# A minibinder against a Bacteroidota cAMP-binding domain

The target was the cAMP-binding domain of a Bacteroidota protein, either CRP or a regulatory subunit of a cAMP-dependent protein kinase.

Target sequence: MTEFISIIQNVSRFITLTREEELLFTSLLRMQKVRKKQFIVQPEYVCQYRTYIATGALRSYFMGNDGQEYTIALAVDDWWISDFTSYIYQEPATLFVEAMENSTLIQISYQNEQMLYEKLPKFERFFRLHSQRGAAAIQKRMLGSISKTAEERYEEMQKKYPQFLQRFPQYVIASYLGMTTQFLSRIRNQKLK

Starting binder sequence: FDLERILKAIEKQPDIANLKHLAKQFGIYLRSNGDFFSPDEKAQLEEVYEILVEEIERRERES

Structure prediction before any mutation:
Amino acid sequence: MTEFISIIQNVSRFITLTREEELLFTSLLRMQKVRKKQFIVQPEYVCQYRTYIATGALRSYFMGNDGQEYTIALAVDDWWISDFTSYIYQEPATLFVEAMENSTLIQISYQNEQMLYEKLPKFERFFRLHSQRGAAAIQKRMLGSISKTAEERYEEMQKKYPQFLQRFPQYVIASYLGMTTQFLSRIRNQKLK
Amino acid sequence: FDLERILKAIEKQPDIANLKHLAKQFGIYLRSNGDFFSPDEKAQLEEVYEILVEEIERRERES
């Protein structure tokens, strides 16, 4: 029960739960510990779970035909991450989702989410609102990155998410910011002087 | 969002490698999240994507 406090608080930012509703919700969840470099989603397999990060750091990325990794999302404690298109439509994933450190995850299966909606319809509102805010944030990042230099993108990330630099390796950060690892290293060295 | 401002920002990006990476990420984001946008938002983002690709191709022809 203590291990579910963080996901309940996360959900409670959007909807109000009684104690009985919390117990029903958490009865449909599973805890999963994953090791650094473990995949929770791999291409060609259907993403079976929505994933909440109780503690840890994960990334999602696309492997291009050129052998390049295109980092799509970085997620830390109190965030959600998956291949959401694969999960929502129950179709094979196109992204990898990988633990970047030892992590404790809380997951709901697609089947248990449908049962959750039948028993507690307010969770339809939660996931809709959560998804809309996520899409808005992604759109803002996509459009904002076009008008900014590589250095400005680095500074914004450092200000908004200072923990990313310690929790993710440089090549992942560089991919996320749309720059080479060499250029990121130069920016970081200049800032440390 | 202001499409004309975005067009000018694309033209001002000095590094084609950055534009190529952004265009790839843009395409992946649209594929992974496109159904969460309204039809109008999706159409606008697809237009930005096309402009990114066109600018990259223009620079490659001229280099």

All structures and binding effects described here were computed, and none was measured.

## The second helix and the loop beyond it

The first round put phenylalanine in place of the binder's Tyr29 and leucine in place of Phe36. The predicted gain was large, and this design became the running best. Tyr29 had formed hydrogen bonds with the target's Arg141 and Ile72 backbone. Phe29 gave these up and lay against target Ala135, Ile138, Gln139 and Met142, while Leu36 kept target Ser131 and exchanged Ile88 for Phe84 and Ala135. This largely nonpolar surface may suit a ring with no hydroxyl to bury, although neither mutation was tested alone.

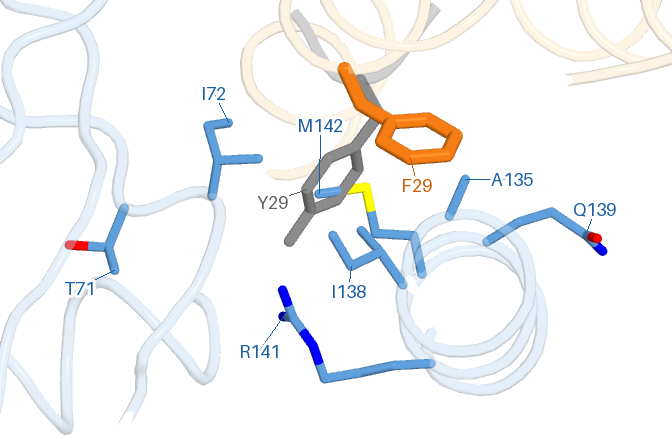
Phenylalanine (orange) in place of Tyr29 (gray), with target residues including Ile72, Ile138, Arg141 and Met142 in blue. Each close-up shows one of several predicted models, with close polar atoms joined by dashes; only those that persist from model to model count as bonds in the text.

Methionine in place of binder Asp35 came out behind in the prediction for round two and was dropped. Methionine touched the target's Phe84, Thr85 and Tyr89 but lacked aspartate's hydrogen bond to Tyr89. The wider nonpolar contact apparently did not repay the loss of that bond.

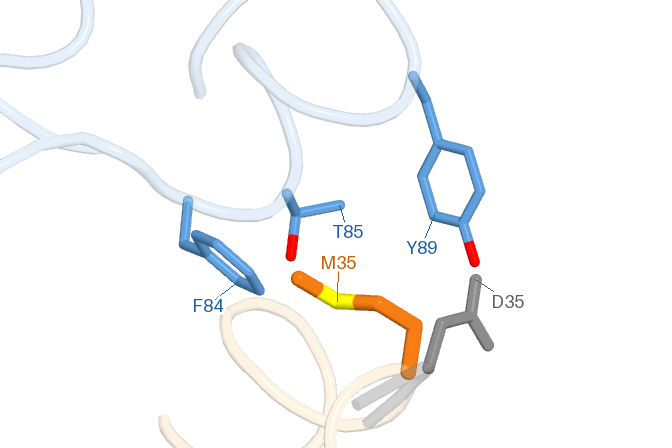
Methionine in place of Asp35, with target Phe84, Thr85 and Tyr89.

Round three, with leucine in place of Phe37 in the binder's adjoining loop, was predicted to be beneficial, and the mutation was kept. Leucine retained the target's Ala135 and Gln139 but no longer reached Ala136. Farther away, binder Arg5 gained a hydrogen bond to the backbone of target Ser147, and binder Ile6 moved from target Leu143 to Ile146. The smaller side chain may have let the whole binder settle differently.

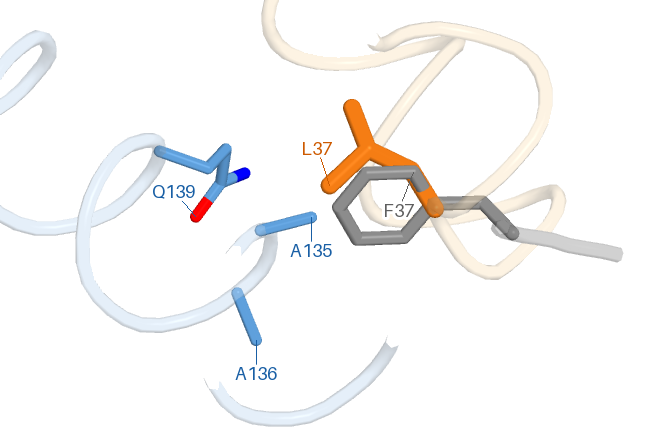
Leucine in place of Phe37, with target Ala135, Ala136 and Gln139.

## The amino-terminal region and the middle of the second helix

In round four the binder received tyrosine in place of Arg5 and arginine in place of Ser32. A large predicted loss followed, and both were discarded. Arg5 had bonded to the backbone of target Ser147, while Ser32 had sat against target Leu95 and bonded through its own backbone to Thr85. The variant could not be placed reliably on the target, so its contacts were unknown. Crowding by arginine at position 32 was plausible but could not be separated from the change at position 5.

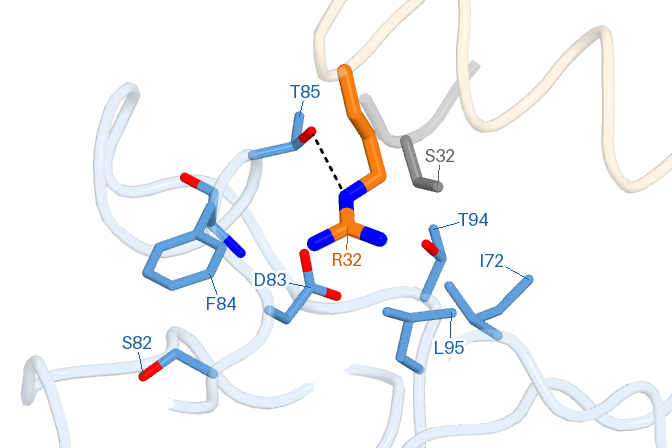
Arginine in place of Ser32, with target residues including Asp83, Thr85, Thr94 and Leu95.

Round five tested histidine in place of the binder's Phe1. The predicted effect was negative, so phenylalanine stayed. Its ring had rested on target Leu143, whereas the more polar histidine found no lasting partner, suggesting that this terminal hydrophobic contact was useful.

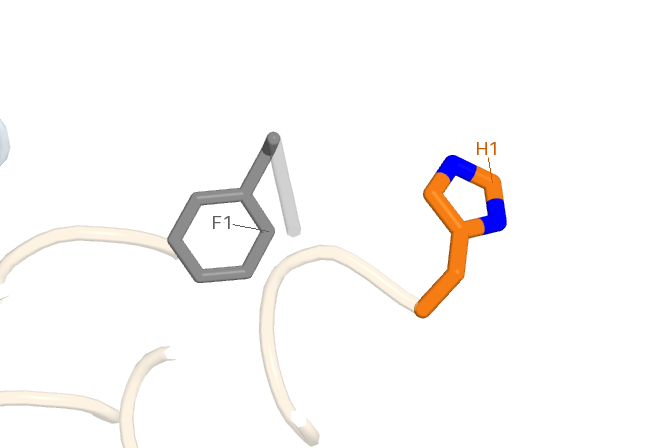
Histidine in place of Phe1, with the old binder laid onto the new pose and no target residue near enough to be drawn.

Methionine in place of Gln25 and threonine in place of Ser32 brought a predicted gain in round six, and both entered the running best. Binder position 25 traded a hydrogen bond to the target's Thr71 backbone for contact with Tyr70 and Met142, natural partners for a flexible, nonpolar chain. Thr32 preserved serine's interactions with target Thr85 and Leu95 and, being one methyl group larger, also reached Thr94. Either addition could have accounted for the gain.

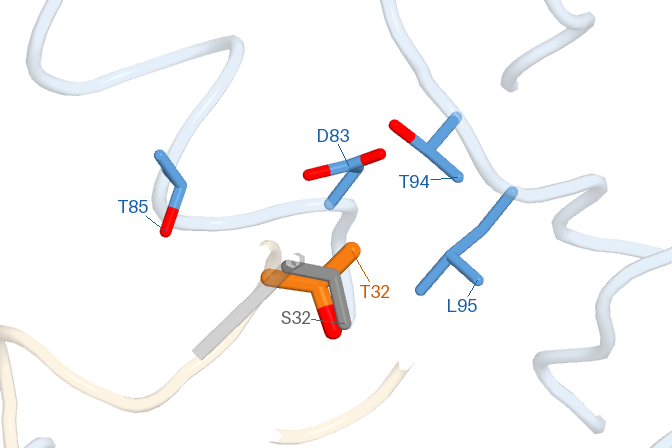
Threonine in place of Ser32, with target Asp83, Thr85, Thr94 and Leu95.

Round seven combined isoleucine in place of Leu3, tryptophan in place of Phe26 and methionine in place of Asn33. This binder came out behind in the prediction and was set aside. Position 3 had no stable contact before or after. Trp26 kept phenylalanine's partners, target Met142, Leu143 and Ile146, and added hydrogen bonds to Ser145 and the Met142 backbone. Met33 lay against target Ile72 and Ile138, where asparagine had only grazed the surface. However, binder Arg5 lost target Ser147 and binder Leu22 lost target Ile146, so the added bulk may have unsettled other contacts.

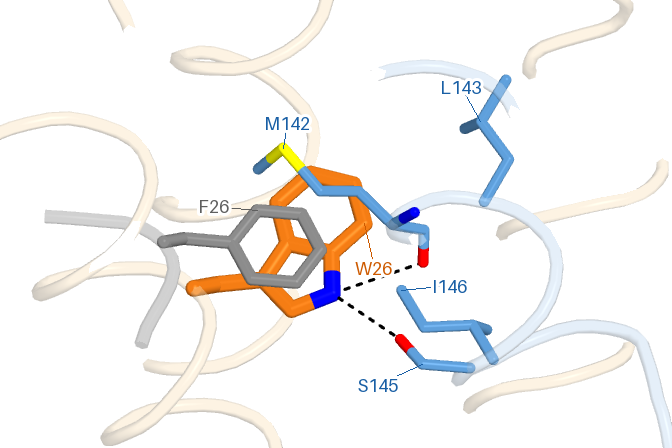
Tryptophan in place of Phe26, with target Met142, Leu143, Ser145 and Ile146.

## The binder's flanking segments

Round eight paired histidine in place of Phe1 with leucine in place of Glu41, in the binder's third helix. The pair was predicted to be neutral, and the running best stood. His1 again lost target Leu143. Leu41 kept the hydrogen bond from its backbone to target Gln139, while its packing shifted from that residue to Ala136. Because histidine alone had been unfavorable in an earlier design, leucine may have offered some compensation.

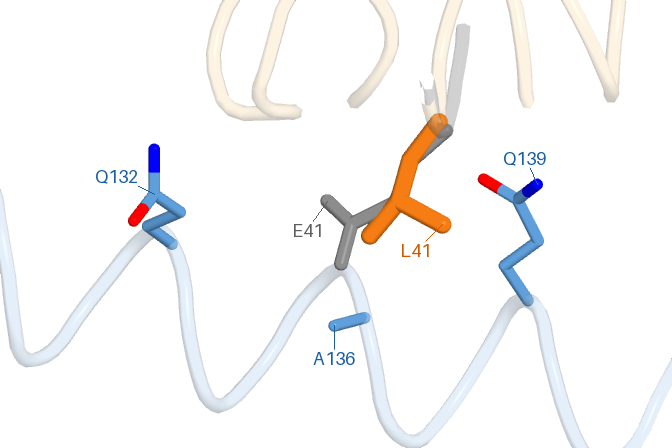
Leucine in place of Glu41, with target Gln132, Ala136 and Gln139.

Leucine in place of Glu41 returned in round nine, alongside leucine in place of Ala9 in the binder's first helix. The predicted effect was strongly negative, and neither was kept. Position 41 still bonded to target Gln139, but Leu9 met target Ser147 instead of Ile146, against which alanine had fitted. Since Leu41 had just been tolerated in another pairing, the likelier cause was too large a side chain at position 9.

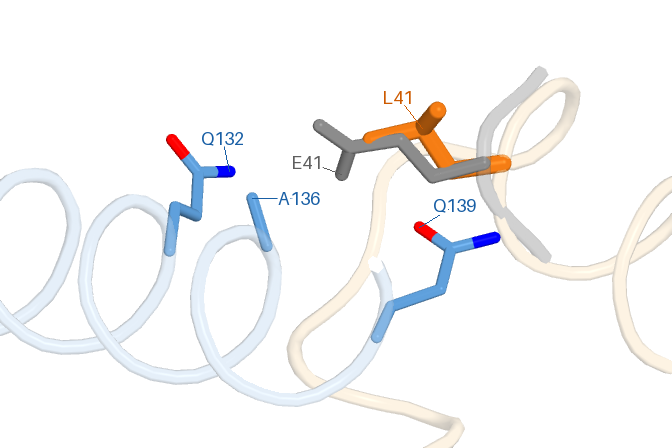
Leucine in place of Glu41, shown beside target Gln132, Ala136 and Gln139.

## Along the face of the second helix

For round ten, glutamine in place of binder His21 and methionine in place of Asp35 were together predicted to be deleterious, leaving the running best unchanged. Gln21 lost histidine's hydrogen bond to target Gln68 and only brushed Tyr70. Met35 touched target Thr85 and Tyr89 but again forfeited the bond to Tyr89. The result agreed with round two, although the share due to position 21 remained unknown.

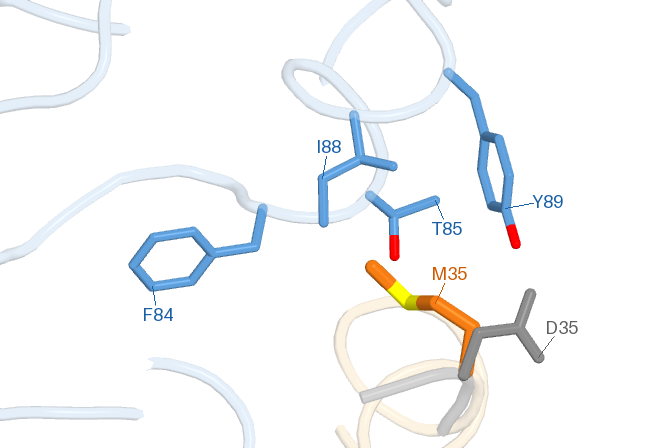
Methionine in place of Asp35, with target Phe84, Thr85, Ile88 and Tyr89.

Tyrosine in place of binder Arg31, in round eleven, came out far behind in the prediction and was rejected. Arginine's hydrogen bond to target Thr94 gave way to packing against Phe62 and Thr94. Nearby, binder Lys24 left target Phe62 and formed a salt bridge with Asp66, and binder Ile28 lost target Ile72. These rearrangements did not by themselves explain so large a loss.

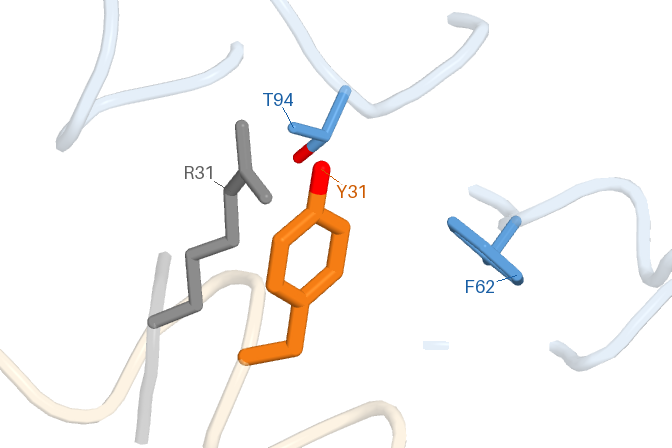
Tyrosine in place of Arg31, with target Phe62 and Thr94.

Round twelve revisited tryptophan in place of Phe26 and methionine in place of Asn33, now with the binder's Leu3 intact. The result was a predicted loss, and the pair was dropped. The contacts changed as in round seven: Trp26 gained hydrogen bonds, while binder Arg5 and Leu22 parted from target Ser147 and Ile146, respectively. The mutation at position 3 had therefore not been needed for the earlier setback.

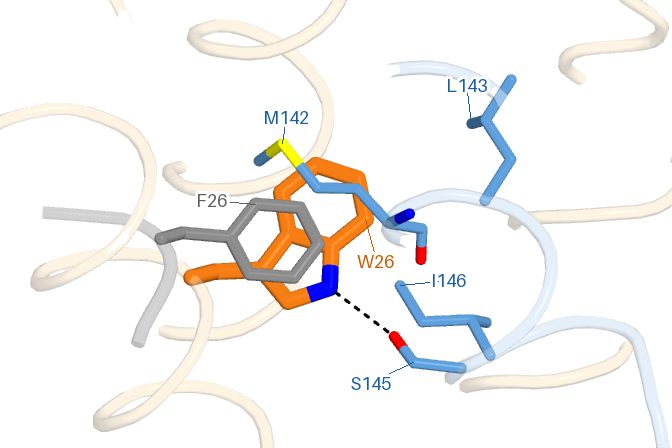
Tryptophan in place of Phe26, shown beside target Met142, Leu143, Ser145 and Ile146.

Round thirteen gave the binder alanine in place of Met25 and lysine in place of Leu36. The combination was predicted to be strongly deleterious and went no further. Alanine scarcely reached methionine's partners, target Tyr70 and Met142. Lysine occupied leucine's site among target Phe84, Ser131 and Ala135, none of which could offset its charge. Lost packing and a partly buried charge were both reasonable explanations.

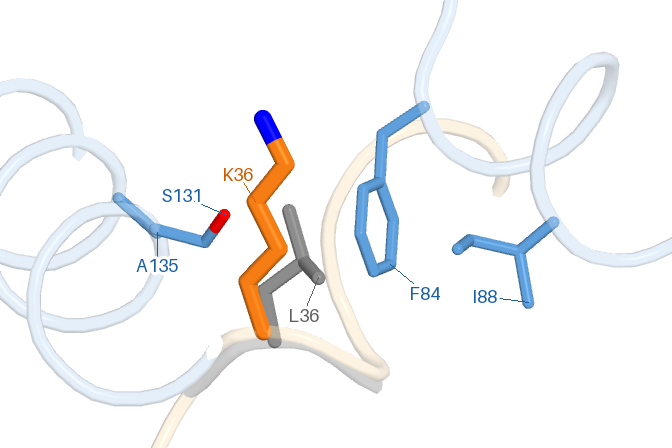
Lysine in place of Leu36, with target Phe84, Ile88, Ser131 and Ala135.

## Around the target helix from Ser131 to Ser147

Round fourteen introduced tryptophan in place of Leu22, arginine in place of Lys42 and alanine in place of Leu45. This binder came out ahead in the prediction and became the running best. Trp22 met target Ile146, as leucine had, and position 42 still had no steady partner. Ala45 retained little of leucine's contact with target Gln139. Elsewhere, binder Asn33 gained target Ala135 and binder Leu37 regained Gln139. The broad indole ring may have covered Ile146 better, or the smaller residue at 45 may have eased the fit, but no variant separated these effects.

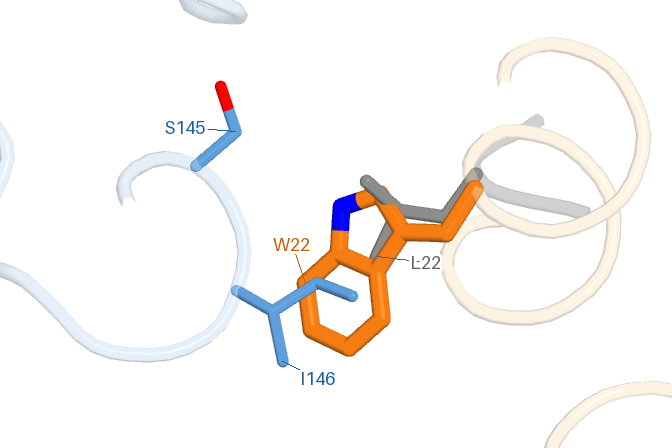
Tryptophan in place of Leu22, with target Ser145 and Ile146.

Lysine in place of binder Arg31 and methionine in place of Asn33 made no appreciable predicted difference in round fifteen and were not adopted. Lys31 kept its backbone hydrogen bond to target Thr85 but lost Thr94, while Met33 added target Phe84 and Ile138 to asparagine's contact with Ala135. The changes may have cancelled. Tolerance of Met33 here also hinted that Trp26 had been the liability in rounds seven and twelve.

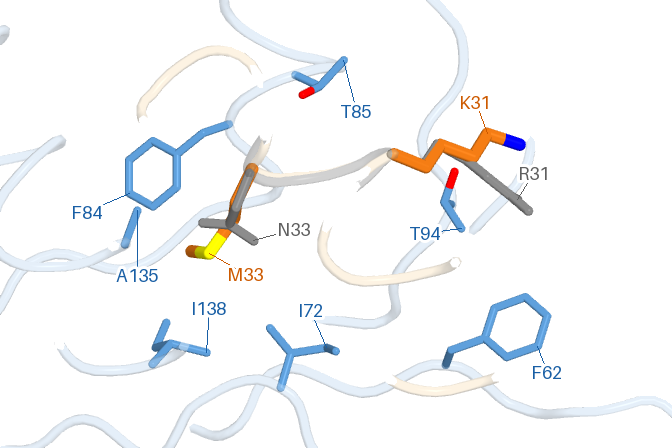
Methionine in place of Asn33 and lysine in place of Arg31, with target residues including Phe84, Thr85, Thr94, Ala135 and Ile138.

In round sixteen the binder carried leucine in place of Ile6, isoleucine in place of His21 and alanine in place of Ser38. It came out about level in the prediction, and the running best was retained. Leu6 held target Ile146 but lost Leu143. Ile21 lacked the hydrogen bond to target Gln68 and merely skimmed Tyr70, and position 38 stayed at the fringe of target Gln132. The lost contacts thus appeared dispensable in this combination.

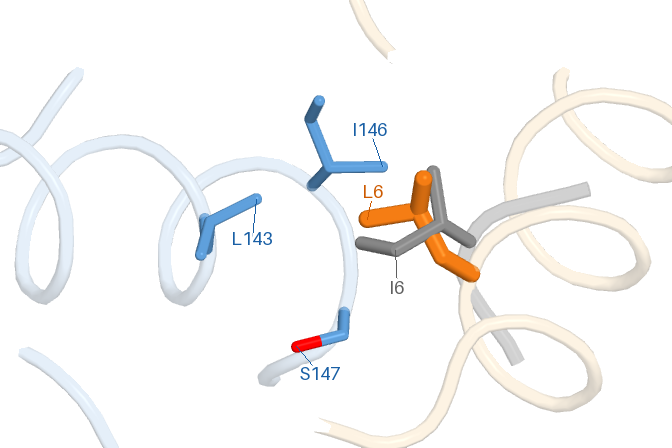
Leucine in place of Ile6, with target Leu143, Ile146 and Ser147.

Round seventeen put methionine in place of the binder's Phe26, tryptophan in place of Arg31 and valine in place of Leu37. The set was predicted to be neutral and was not carried forward. Met26 kept target Leu143 and Ile146 but lost Met142, and Val37 kept target Ala135 but lost Gln139. Trp31 lay against target Phe62 and Thr94, while binder Lys24 and Ile28 lost the same contacts as with tyrosine in round eleven. The contacts did not explain why this variant fared so much better than that one.

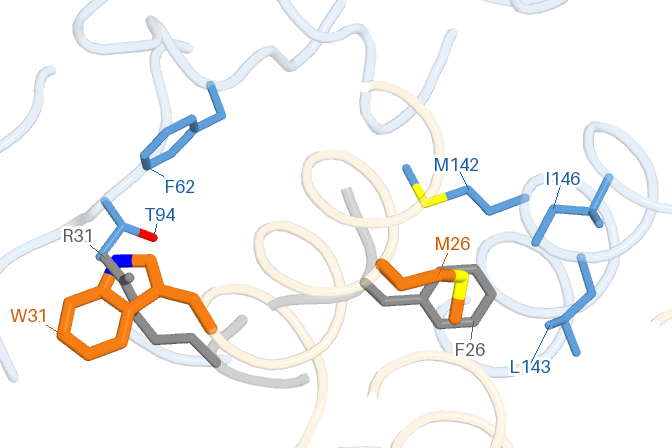
Methionine in place of Phe26 and tryptophan in place of Arg31, with target Phe62, Thr94, Met142, Leu143 and Ile146.

## The whole interface

The best design overall was that of round fourteen, which came out far ahead of the start in the prediction and had a confidently modelled interface. Its new residues were Trp22, Met25, Phe29, Thr32, Leu36, Leu37, Arg42 and Ala45.

Final binder sequence: FDLERILKAIEKQPDIANLKHWAKMFGIFLRTNGDLLSPDERAQAEEVYEILVEEIERRERES

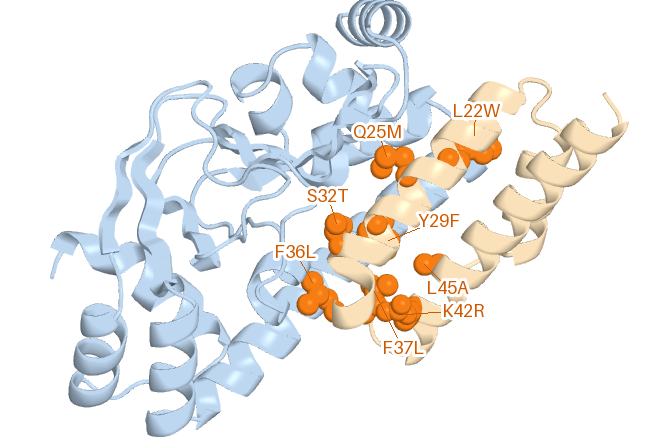
The final complex, with the target in pale blue, the binder in pale orange and the side chains that differ from the start as orange spheres.

The predictions favored a mostly nonpolar face on the binder's second helix and the loop after it. Phe29, Leu36 and Leu37 covered the target helix around Ala135, and Trp22 and Phe26 continued that cover to target Ile146, helped by binder Phe1, Ile6 and a small Ala9. Binder Met25 bridged target Tyr70 and Met142, while binder Ile28, never varied, met target Phe62, Tyr70 and Ile72. Near target Thr85, Tyr89 and Thr94, the favored binder residues were polar: arginine at 31, a compact threonine at 32 and a hydrogen-bonding aspartate at 35.

Single mutations argued against histidine at binder position 1, tyrosine at 31 and methionine at 35, and for leucine over phenylalanine at 37. With less certainty, because they came in combinations, the predictions also disfavored tyrosine at 5, leucine at 9, alanine at 25, tryptophan at 26, arginine at 32 and lysine at 36. Overall, they favored nonpolar side chains sized to their sites, with the neighboring hydrogen bonds to target Thr85 and Tyr89 preserved.